The starting design is an 83-residue minibinder modelled against bacterial peptide deformylase. It rests on the enzyme with its second helix, its third helix and the loop between them. Every effect on binding described here comes from structure prediction, as do the structures themselves, and none was tested in a laboratory.

Target sequence: MKTTHDILKLGDPKLYQTCEPVLQSELPQVPEWTKQLHEAMEDIRRVYGFGRGIAAPQLGIMKRMFYLNLDRPYVVINPELKNLSSEKFELWDDCMSFPNLFVKVERHQSLTLEYRDENWEKQSWQVDGAISELIQHEYDHLDGVLCTMRAMDEKSFRWRV

Starting binder: MSKKITFEEIEKRVYEFLSFIKKNLGEEEYRYRSELYENYLKNIKLFIEDGGEISKDQKFGGNSFSALDFEFELFKRRVEKKK

Helix 2 runs past the target's E42, R45 and G49 and reaches R158. The loop lies by the target's W92 and D94, while helix 3 meets its R52, L70, D71 and I131.

Should we expect E to R at position 71 to boost binding? In helix 3, E71 forms a salt bridge with the target's R52 and touches its L70. No, a decline is predicted. The mutant finds no reliable pose, plausibly because an attraction to R52 becomes a repulsion.

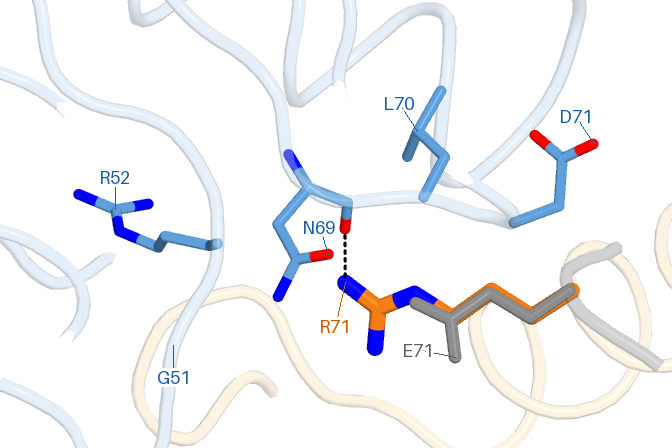
E to R at position 71 near the target's R52 and L70, with the old side chain gray, the new one orange and target residues blue. Here and below, any dashes link polar atoms that lie close in one sampled model; a bond that most other predictions lack is treated as absent in the text.

If D to W at position 57, a loop residue resting on the target's F89, were the only change, would binding stay the same? No, it is predicted to decrease. The placement becomes uncertain, perhaps because the bulky ring is hard to accommodate.

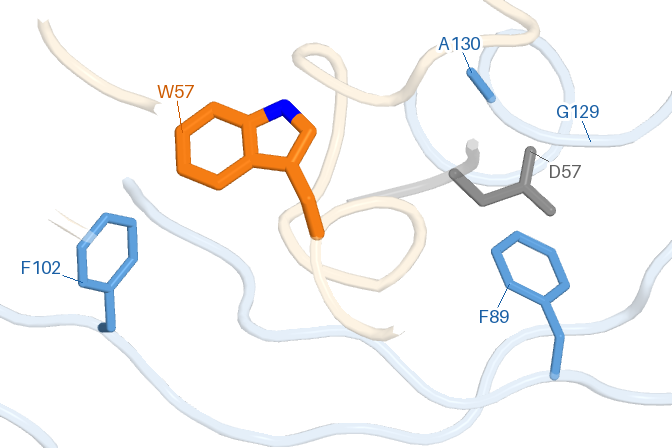
D to W at position 57, overlaid on the earlier pose near the target's F89 and F102.

How would you classify Q to S at position 58, S to R at 66 and E to A at 71 together? Q58 hydrogen-bonds to the target's W92 backbone, S66 grazes its A130, and E71 pairs with its R52. Predicted binding is sharply decreased, with no dependable pose. Losing two polar contacts may matter, but the replacements cannot be separated.

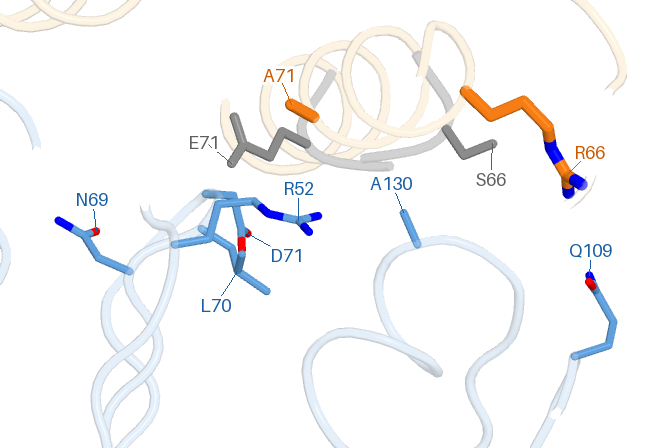
E to A at position 71 and S to R at 66, near the target's R52, L70 and A130.

Should we expect a boost from K to R at position 3, N to D at 39 and S to V at 66? K3 has no steady partner, N39 lies against the target's G49, and S66 skims its A130. No, expect a decline. The model cannot place this mutant confidently, leaving the cause open.

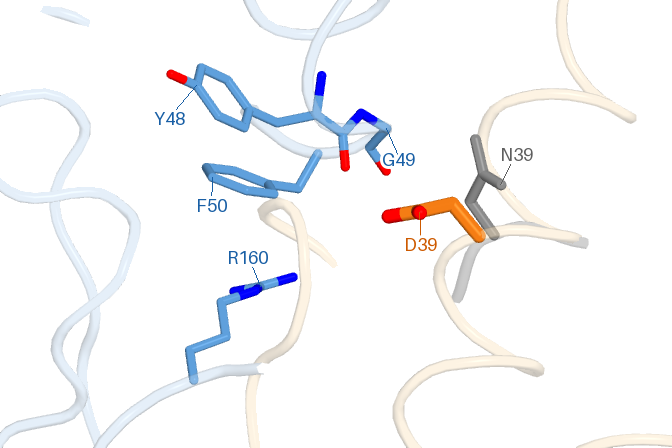
N to D at position 39, overlaid on the earlier pose near the target's G49 and F50.

With F to M at position 60, E to R at 71 and L to I at 74, would binding hold steady? F60 touches the target's F102, E71 its R52, and L74 its D71. No, it is predicted to fall steeply. No convincing pose emerges. The charge reversal, already unfavorable alone, probably contributes.

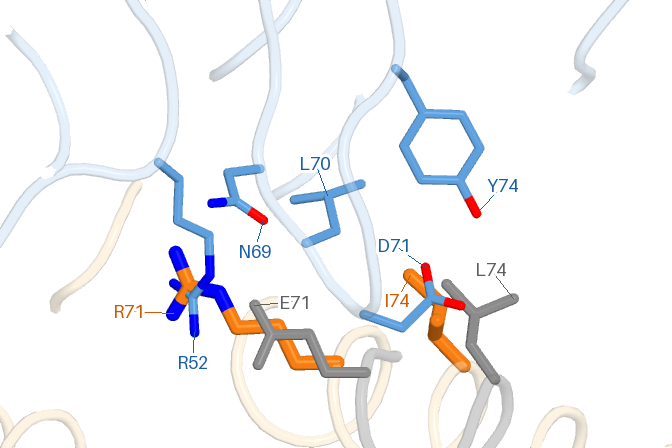
E to R at position 71 and L to I at 74, overlaid on the earlier pose near the target's R52, L70 and D71.

Does F to Q at position 70, where helix 3 leans on the target's I131, increase binding, decrease it or leave it unchanged? Predicted binding is greatly increased, and this mutant becomes the running best. Q70 still touches I131 and adds hydrogen bonds to the target's D128 and to the backbone of D128, A130 and I131. An amide can satisfy polar groups that a phenyl ring cannot, which likely explains the gain. Meanwhile, the binder's L74 reaches I131, and E71 loses its salt bridge.

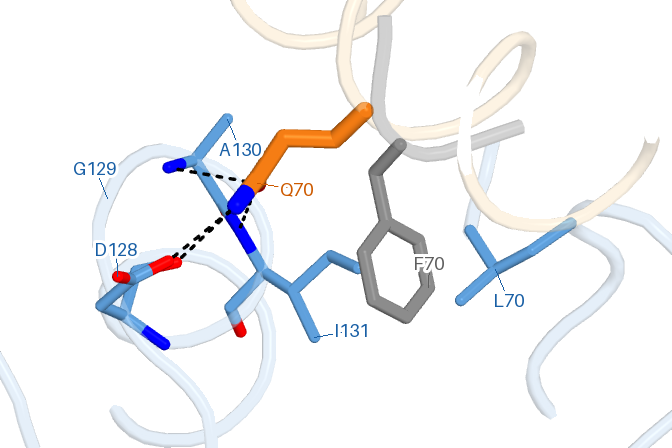
F to Q at position 70 beside the target's D128, A130 and I131.

Should we expect L to F at position 36, on helix 2 against the target's R45 and G49, to boost binding? No, expect essentially no change, so L36 stays. The ring also reaches the target's F50, and the binder's Y32 and R33 gain hydrogen bonds to N69. However, the binder's N43 loses a hydrogen bond and its A67 a contact, so gains and losses may cancel.

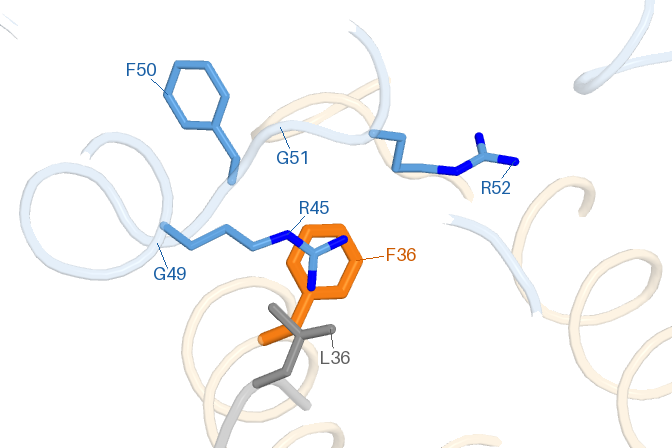
L to F at position 36 beside the target's R45, G49 and F50.

If M to A at position 1, N to L at 63 and L to F at 74 were the only differences from the running best, would binding stay the same? M1 touches the target's E90, N63 its F50 and R52, and L74 its L70, D71 and I131. No, a large decrease is predicted, with no trustworthy pose. A ring might crowd position 74, though any of the three could be responsible.

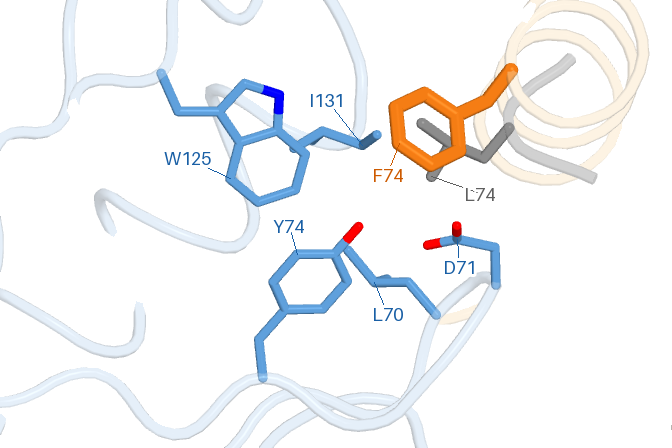
L to F at position 74 near the target's L70, D71 and I131.

How would you classify F to P at position 60, a loop residue nestled against the target's F50 and F102? Predicted binding is decreased. Proline only brushes the target's R160. The binder's K59 gains a salt bridge to D94 but leaves L91 and E133, and G61 loses its hydrogen bond to D94. Removing the ring and constraining the backbone probably unsettles the loop.

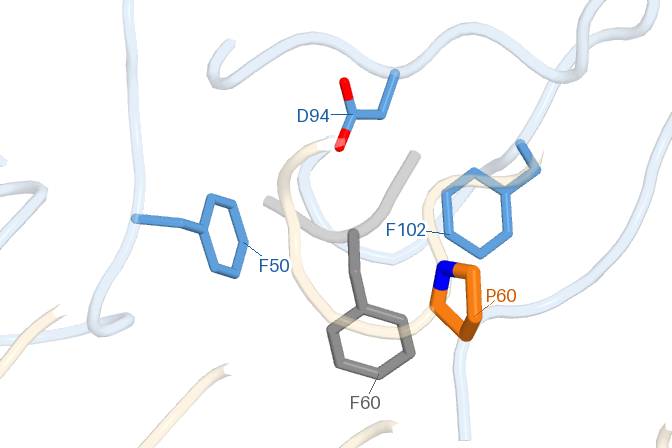
F to P at position 60 near the target's F50, D94 and F102.

Should we expect a boost from E to L at position 29, a helix 2 residue with no steady target contact? No, expect a steep decline. Leucine finds no partner either, and the contacts do not explain the result.

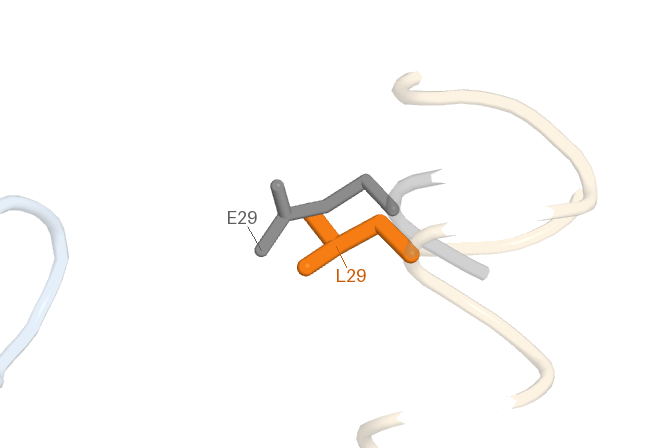
E to L at position 29, with no target residue close enough to draw.

Would binding stay the same with L to F at position 36, Q to R at 58 and E to M at 71? L36 meets the target's R45 and G49, Q58 grazes its W92, F102 and R158, and E71 touches its L70. No, it is predicted to increase, and all three join Q70 in the running best. The binder shifts, setting F36 against the target's R45, F50 and R52. M71 keeps L70, and R58 just brushes E90. The binder's Y32 and R33 hydrogen-bond to N69, and R33 also to the D71 backbone. Methionine may suit the greasy L70 now that the salt bridge is gone, but no single replacement can be credited, and F36 alone was neutral.

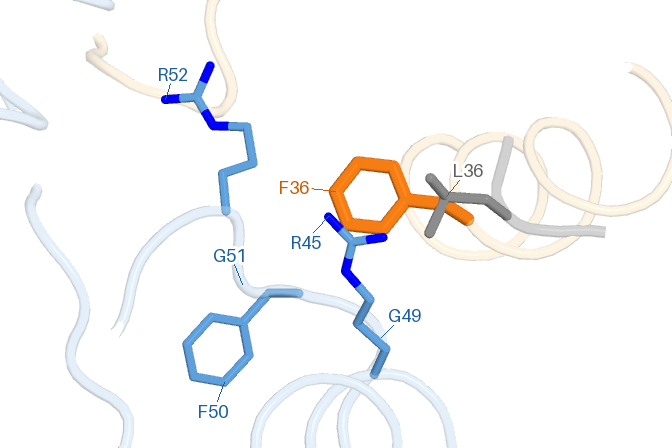
L to F at position 36 beside the target's R45, F50 and R52.

How would you classify G to R at position 52, N to K at 63 and L to V at 74? The binder's G52 skims the target's R158, N63 has no steady partner, and L74 touches the target's L70, D71 and I131. Predicted binding is sharply decreased. The new arginine hydrogen-bonds to the target's W159 backbone and K63 pairs with its D94, but V74 retains only D71. The binder's F47 and D50 also lose their packing and salt bridge with R158. Those losses seem to outweigh the additions.

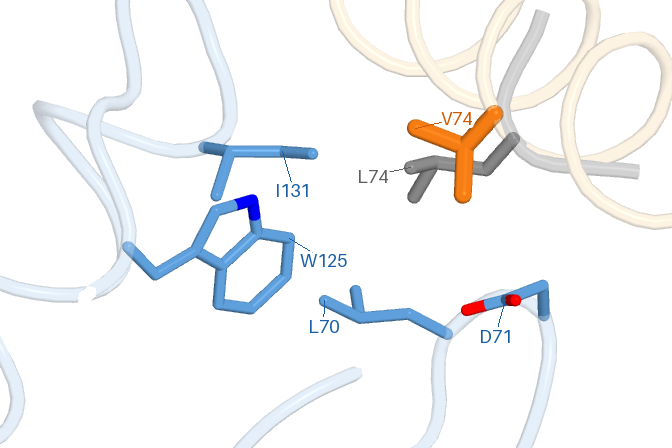
L to V at position 74 near the target's L70, D71 and I131.

Should we expect a boost from R to K at position 33, F to Y at 47 and D to Y at 57? R33 hydrogen-bonds to the target's N69 and the backbone of L70 and D71, F47 rests on its R158, and D57 now has no steady contact. No, expect a large decline. The pose moves, K33 makes none of those bonds, Y47 scarcely reaches R158, and Y57 finds no partner. The binder's D50 loses its salt bridge too. Lysine's single amino group may be a poor substitute for arginine's branched tip.

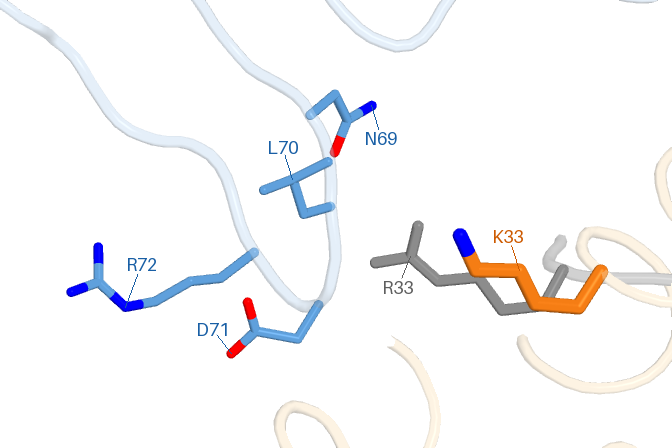
R to K at position 33 near the target's N69, L70 and D71.

Would binding hold steady with R to K at position 33, F to Y at 47 and F to P at 60? R33 and F47 start as before, and F60 now lies on the target's W92. No, it is predicted to drop sharply. Y47 keeps the target's R158, but K33 bonds only to the L70 backbone and P60 hardly touches W92. The thinner network at 33 is again a suspect, though it is never tested alone.

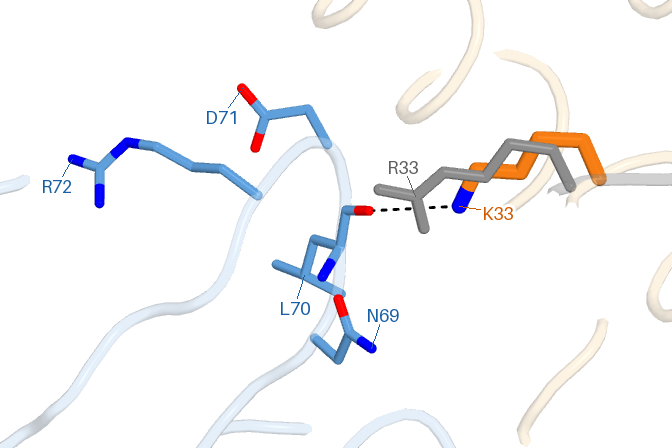
R to K at position 33 beside the target's N69, L70 and D71.

Does Y to E at position 32 raise binding, lower it or leave it unchanged? Y32 lies against the target's E42 and hydrogen-bonds to both E42 and N69. Predicted binding is greatly decreased. E32 holds no steady contact, likely because it is shorter and repelled by E42.

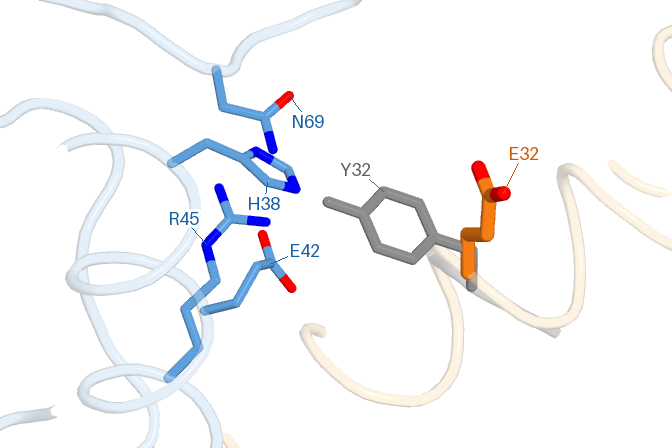
Y to E at position 32 near the target's E42, R45 and N69.

The overall best carries F36, R58, Q70 and M71. It has a confidently modelled interface and is predicted to bind far better than the start.

Final binder: MSKKITFEEIEKRVYEFLSFIKKNLGEEEYRYRSEFYENYLKNIKLFIEDGGEISKDRKFGGNSFSALDQMFELFKRRVEKKK

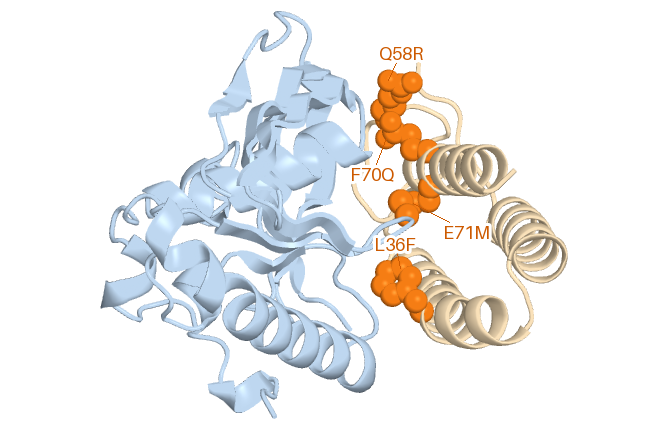
The final complex, with the target pale blue, the binder pale orange and the side chains that differ from the start as orange spheres.

For this target, the predictions most clearly favor glutamine at binder position 70, hydrogen-bonding along the target's D128 to I131. Nearby, the best model sets M71 against the target's L70, and L74 against L70, D71 and I131. On helix 2, they favor tyrosine at 32 for the target's E42 and N69 and, less certainly, arginine at 33 for N69 and the adjoining backbone. Position 36 accepts leucine or phenylalanine against R45, while the binder's F47 and D50 hold R158 through a ring and a negative charge. The loop does better with phenylalanine than proline at 60.

The predictions argue against glutamate at 32, leucine at 29 and, in the starting pose, arginine at 71 or tryptophan at 57. Swapping R33 or L74 also looks risky, although those replacements only ever appear in combination.